# Side-chain replacements in a minibinder for a LytTR-type domain

The starting design is a 75-residue minibinder set against an HTH LytTR-type domain-containing protein from Spirosomataceae. All structures and binding effects here come from computation, not measurement.

Target sequence: MKSMETIKLGGRMVAQPHDLIALKADMNYTTIIFRNGTRKIVATTLKKLEQRLEPFGFYRTHKNAMVNVDDVKGLVRRGNCVSVTLKNKQQFEVSRRRLEALEVLLQK

Starting design: DDEDLSEEEFYATLKDLFKKARSKAKAAYYDEEEGTGTVIDKNGNELTIIFDKDKDSPKSRRIFARFVKRVLRRL

Computed backbone of the complex, before any changes:
Amino acid sequence: MKSMETIKLGGRMVAQPHDLIALKADMNYTTIIFRNGTRKIVATTLKKLEQRLEPFGFYRTHKNAMVNVDDVKGLVRRGNCVSVTLKNKQQFEVSRRRLEALEVLLQK
Amino acid sequence: DDEDLSEEEFYATLKDLFKKARSKAKAAYYDEEEGTGTVIDKNGNELTIIFDKDKDSPKSRRIFARFVKRVLRRL
């Protein structure tokens, strides 16, 4: 067993939290996006993965999205919608309910 | 309840889905032993789709196969 901390992703898959940059929900499946560009899709819900990843600096920005706060480059407003832009240039939705707390996290 | 896919039908279905996806990718295949489907897109990026073998049933196979079909269609 490696000495580095891992979390379960689903099935027999584990990962170190710092290798992950974002997660997207699609129904009951979750796409997990890795720093190296790899993606894995598991049947584990975003809700369950949030519980496992929140202690490691991840933030649920939307019912369908969770991001590694360390990888956030900034916020983008388009009309009534707000998104985060990550260092890999991907964008993820931020719900209005989640925006204020995210702004506080990003100022630290 | 009358679940749709036997283990043999499931594997055959997944093999066919990944075979058809190869026209959109550098590689696409399903590994029955690991319960994983892999796509290498034309840019070399890897996508892995994981079947939860701890919840394996005729119903879960049908649901997974439908989900895989949707994912591979969107490549």
């Amino acid at each position: 067993m490696k000495s580095m901390e891992t979390i379960k992703l689903g099935g027999r898959m584990v990962a170190q939290p710092h290798d992950l940059i974002a997660l997207k929900a699609d129904m009951n499946y979750t796409t997990i996006i890795f720093r190296n560009g790899t993606r894995k899709i598991v049947a584990t819900t975003l809700k369950k993965l949030e519980q496992r990843l929140e202690p490691f600096g991840f933030y649920r920005t939307h019912k369908n999205a969770m991001v590694n706060v360390d990888d956030v480059k900034g916020l983008v407003r388009r009309g009534n919608c707000v998104s985060v832009t990550l260092k890999n240039k991907q964008q993820f939705e931020v719900s209005r309910r989640r925006l204020e707390a995210l702004e506080v996290l990003l100022q630290k | 309840d009358d679940e749709d896919l036997s283990e043999e039908e499931f594997y055959a279905t997944l093999k066919d889905l990944f075979k058809k996806a190869r026209s959109k990718a550098k590689a696409a295949y399903y590994d029955e032993e690991e319960g994983t489907g892999t796509v290498i897109d034309k840019n070399g990026n890897e996508l892995t789709i994981i079947f939860d073998k701890d919840k394996d049933s005729p119903k879960s196979r049908r649901i997974f196969a439908r989900f895989v079909k949707r994912v591979l269609r969107r490549l």

The binder's third strand, from E46 to I50, pairs with a target strand through backbone hydrogen bonds to R39 and I41. The binder's second helix lies alongside: F67 and V71 rest on target I41, while R70 and R74 form salt bridges with target D26. Each trial makes one replacement in the current lead, which at first is the starting design.

## Trial 1: L47W

Q: Does L47W make the predicted binder–target association less stable?

A: Yes, far less stable. Binder L47, on the third strand, nestles against target R39 and I41. With tryptophan there, no reliable bound arrangement emerges, which suggests the large ring does not fit.

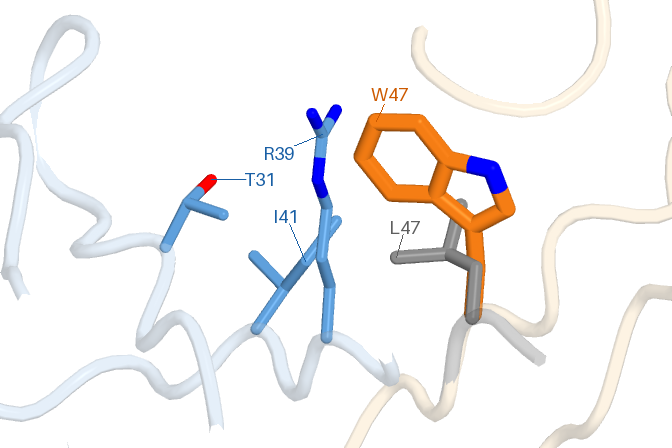
L47W beside target T31, R39 and I41, with the old side chain gray, the new one orange and target residues blue. The close-ups each come from a single predicted structure, whose polar contacts are dashed; the discussion ignores those that don't recur across predictions.

## Trial 2: L14M

Q: Is predicted binding lost with L14M?

A: No, it is preserved. Neither leucine nor methionine at this position in the binder's first helix keeps contact with the target, which probably explains the indifference. The current lead retains leucine.

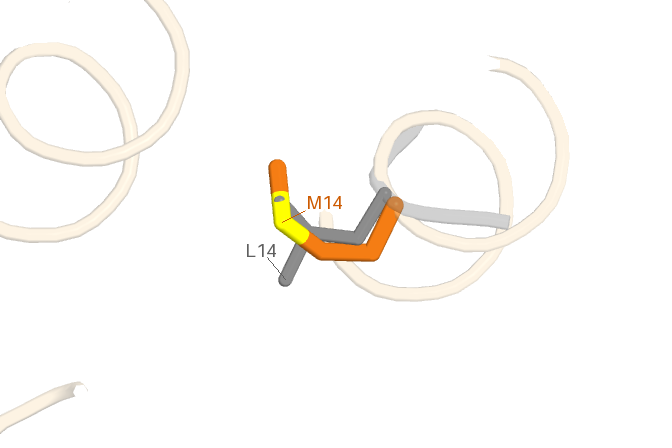
L14M, with no target residue near enough to be drawn.

## Trial 3: E46L

Q: Would E46L hurt how the binder is predicted to stick?

A: Yes, badly. Binder E46 lies against target T38, and its backbone hydrogen-bonds to target R39. With leucine, the binder's placement becomes uncertain. This end of the strand may need a polar side chain.

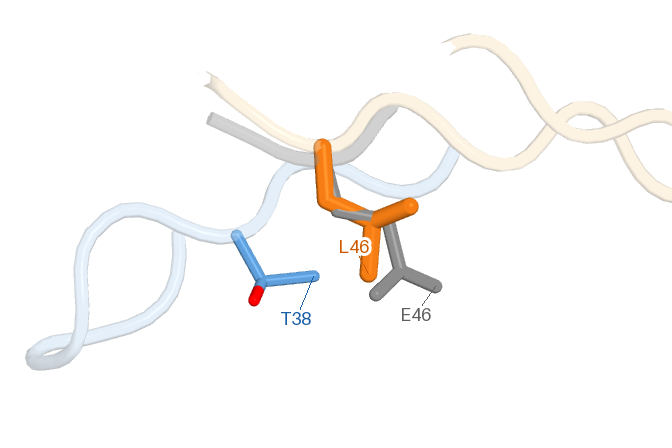
E46L next to target T38.

## Trial 4: I63R

Q: Does I63R raise predicted binding?

A: It doesn't; binding is about flat. Isoleucine, in the binder's second helix, only grazes target Y29, whereas arginine leans on target N28. The new contact brings no evident benefit and is not carried forward.

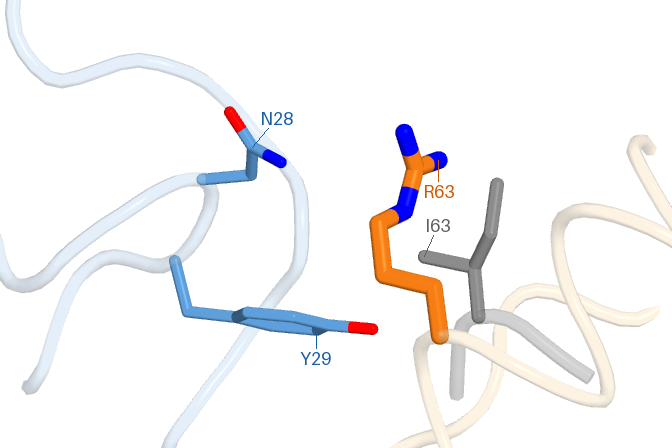
I63R near target N28 and Y29.

## Trial 5: T48E

Q: What does T48E do to predicted affinity for the target?

A: It lowers it. Glutamate keeps the backbone hydrogen bonds that binder T48 makes with target R39 and I41, and adds packing and a salt bridge with target K40. Elsewhere, binder D52 meets target G11, but binder E46 and I50 lose their packing on target T38 and K40, respectively. The charge pair may not repay the cost of drawing both charges partly out of water.

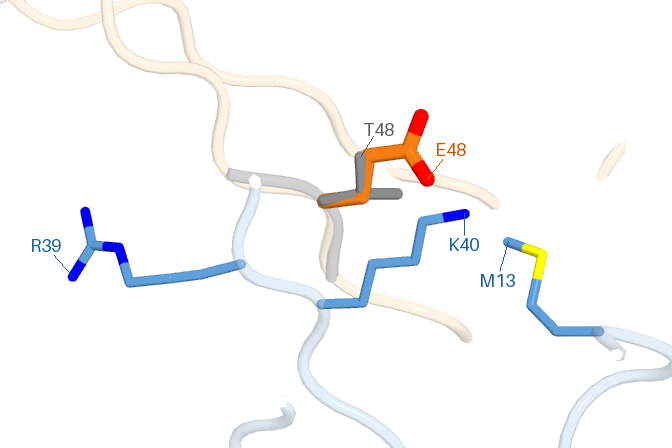
T48E with target M13, R39 and K40.

## Trial 6: L47V

Q: Does L47V make the modelled association less stable?

A: Yes, it becomes less stable. Valine still touches target R39 and I41, as the binder's leucine does, but is a carbon shorter and may fill the space less well. Together with the tryptophan result, this suggests a narrow size preference.

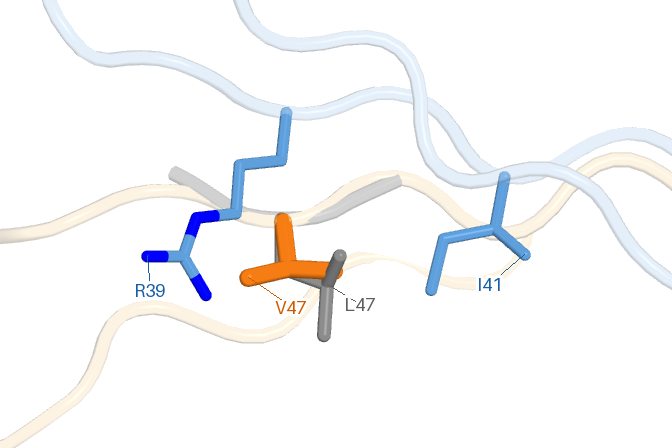
L47V against target R39 and I41.

## Trial 7: I49V

Q: Is predicted binding lost with I49V?

A: Yes, it declines. Both side chains reach from the binder's third strand to target I41, so the partner is unchanged. Removing a methyl group plausibly loosens this hydrophobic contact.

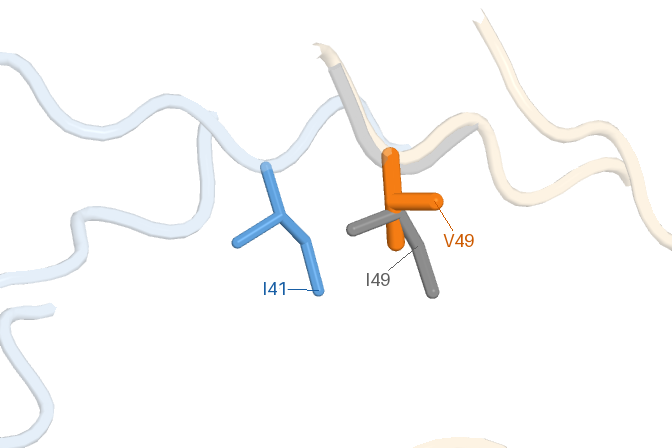
I49V against target I41.

## Trial 8: T36R

Q: Would T36R be expected to hurt the binder's hold on the target?

A: Yes, it is predicted to hurt. On the binder's second strand, threonine and arginine alike just brush target M13. The differences lie elsewhere: binder F67 gains target M27, but binder E46 loses its packing on T38, and binder I50 on K40 and V42. The replacement may unsettle the neighboring third strand.

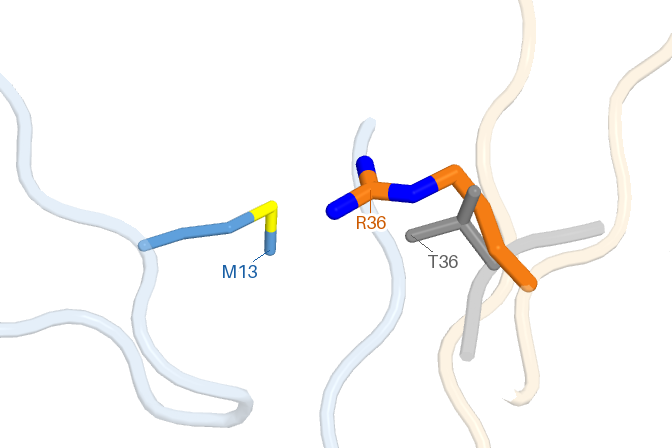
T36R near target M13.

## Trial 9: E46V

Q: Does E46V raise predicted binding?

A: It doesn't; it lowers it sharply. Valine keeps both the packing on target T38 and the backbone bond to target R39, so the contacts do not explain the drop. Since leucine also fares badly, glutamate's polarity or charge may be what matters.

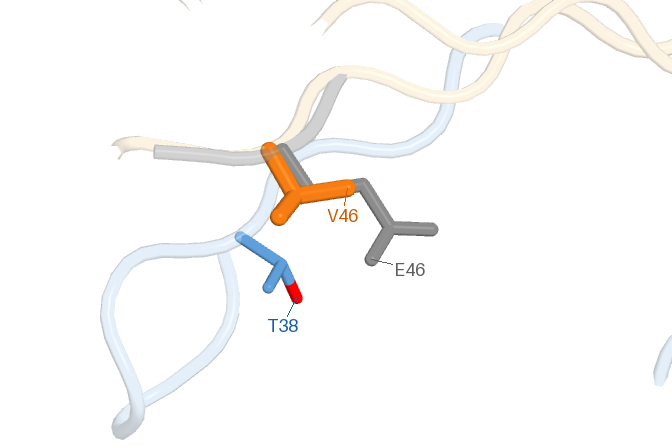
E46V next to target T38.

## Trial 10: T48M

Q: What does T48M do to predicted affinity?

A: It raises it, and this design becomes the current lead. Methionine preserves threonine's backbone bonds to target R39 and I41 and adds packing on target K40, which binder I50 gives up. Binder E46 also gains a hydrogen bond to target T38. Glutamate reaches K40 too, yet does worse, so an uncharged chain lying along the lysine's hydrocarbon stem seems the better match.

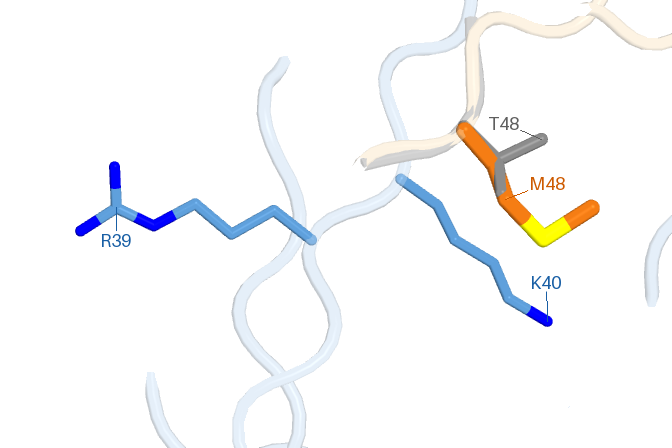
T48M with target R39 and K40.

## Trial 11: V71W

Q: Does V71W make the predicted association less stable?

A: Yes, much less stable. Like valine, tryptophan reaches from the binder's second helix to target I41. Binder I50 even regains target K40, and binder F64 meets target Y29. These additions do not account for the decline, though the bulky ring may strain the fit of the helix.

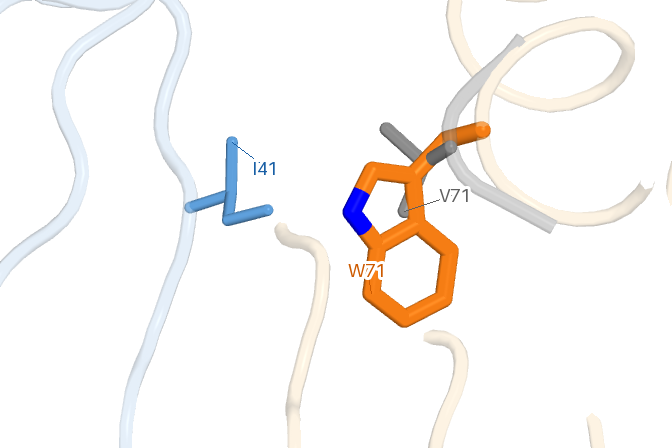
V71W against target I41.

## Trial 12: D41E

Q: Is predicted binding lost with D41E?

A: No, it is gained, and E41 joins M48 in the current lead. Binder D41, on the second strand, has no lasting target contact, while glutamate forms a salt bridge with target R39. The extra methylene apparently brings the same charge within reach, outweighing the loss of binder E46's packing on target T38.

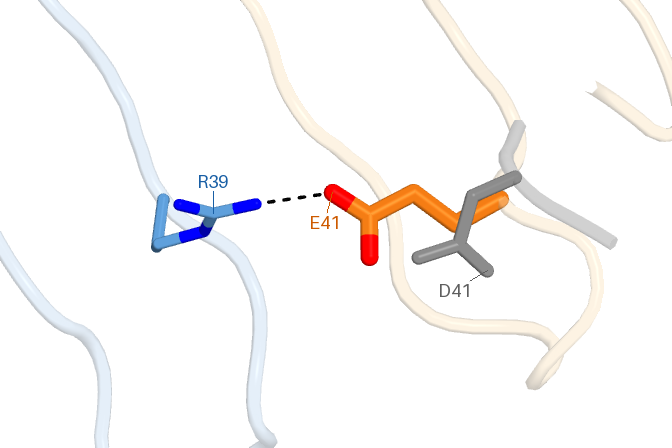
D41E with target R39.

## Trial 13: T36V

Q: Would T36V hurt how the binder is predicted to stick?

A: Yes, severely. Binder T36 only skims target M13, and valine makes no persistent target contact. So small a change hardly explains the result. Arginine and valine both lack threonine's hydroxyl, which may play a structural role within the binder.

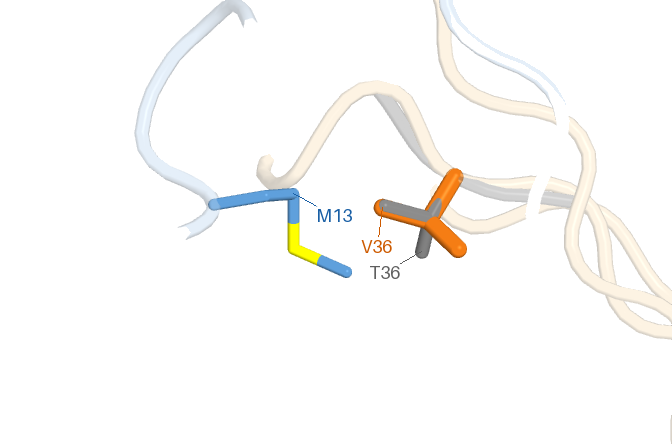
T36V near target M13.

## Trial 14: F67Y

Q: Does F67Y raise predicted binding?

A: It does, and the current lead takes up Y67. Phenylalanine, in the binder's second helix, rests on target Y29 and I41. Tyrosine keeps Y29, leaves I41, settles against D26 and M27, and hydrogen-bonds to D26. Its hydroxyl probably suits a patch where a carboxylate borders hydrophobic surface.

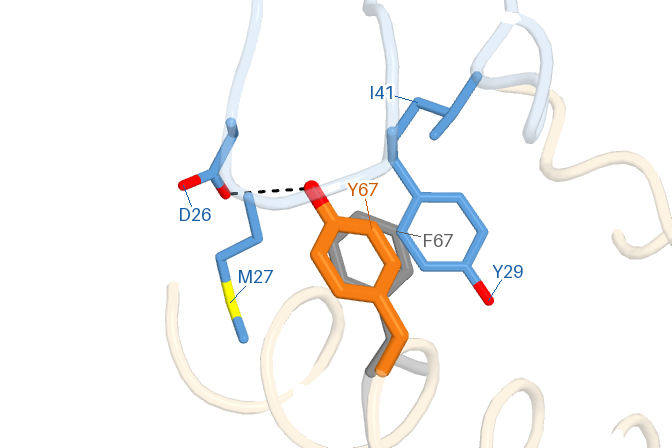
F67Y among target D26, M27, Y29 and I41.

## Trial 15: N45A

Q: What does N45A do to predicted affinity?

A: It leaves it essentially unchanged. Asparagine, on the binder's third strand, has only a glancing contact with target G37. Alanine loses this, while binder E46 gains a hydrogen bond to target T38. The asparagine seems to contribute little, but it stays in the current lead.

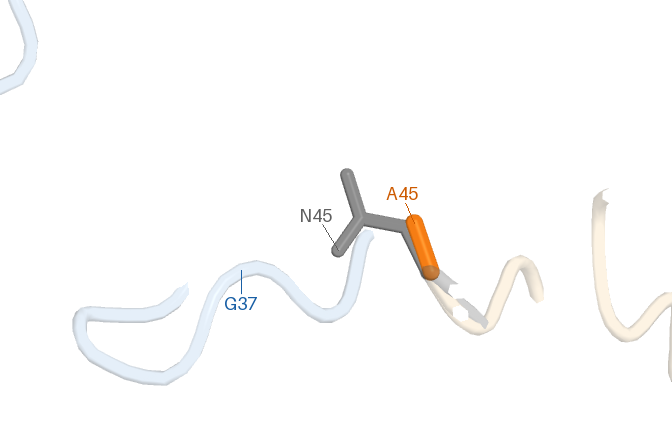
N45A near target G37.

## Trial 16: L47I

Q: Does L47I make the modelled association less stable?

A: No, stability is about the same. Isoleucine keeps leucine's contact with target R39 but not with target I41, which binder Y67 now touches. Matching leucine's volume may be what lets it do better than valine or tryptophan. The current lead retains leucine.

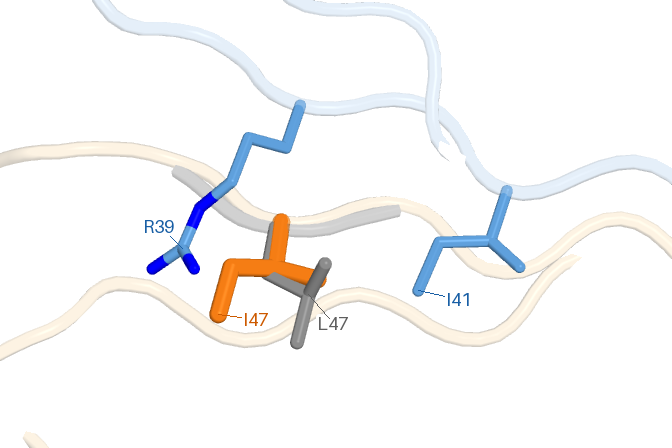
L47I beside target R39 and I41.

## The final design

The best design overall carries D41E, T48M and F67Y. Its predicted binding is far better than that of the starting design, and its interface is modelled with confidence.

Final sequence: DDEDLSEEEFYATLKDLFKKARSKAKAAYYDEEEGTGTVIEKNGNELMIIFDKDKDSPKSRRIFARYVKRVLRRL

In this model, binder E46 again lies against target T38, binder I50 rests on target G11, M13 and V42, and binder D54 forms a salt bridge with target R12.

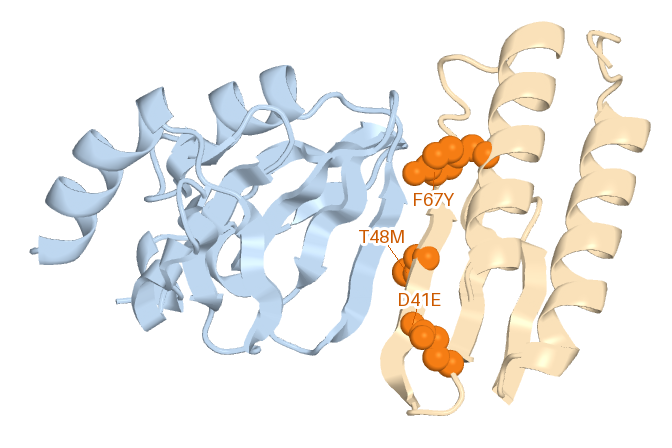
The final complex, with the target pale blue, the binder pale orange and the side chains that differ from the start as orange spheres.

## What this target wants from a binder

The predictions favor a binder strand paired with the backbone of target R39 and I41, with closely fitted hydrophobic side chains nearby: leucine or isoleucine at binder position 47, isoleucine at 49 and valine at 71. Binder I50 also anchors this strand, though no trial varies it.

Around that core, they favor methionine at binder position 48 along target K40, glutamate at 41 to reach target R39, and tyrosine at 67 to hydrogen-bond with target D26. The untested binder arginines R70 and R74 also pair with D26. Binder positions 14, 45 and 63 tolerate the replacements tried.

The predictions argue against tryptophan at binder positions 47 or 71, valine at 47 or 49, and glutamate at 48 despite its salt bridge. They also favor keeping binder E46 over leucine or valine, and binder T36 over arginine or valine, even though that threonine scarcely meets the target.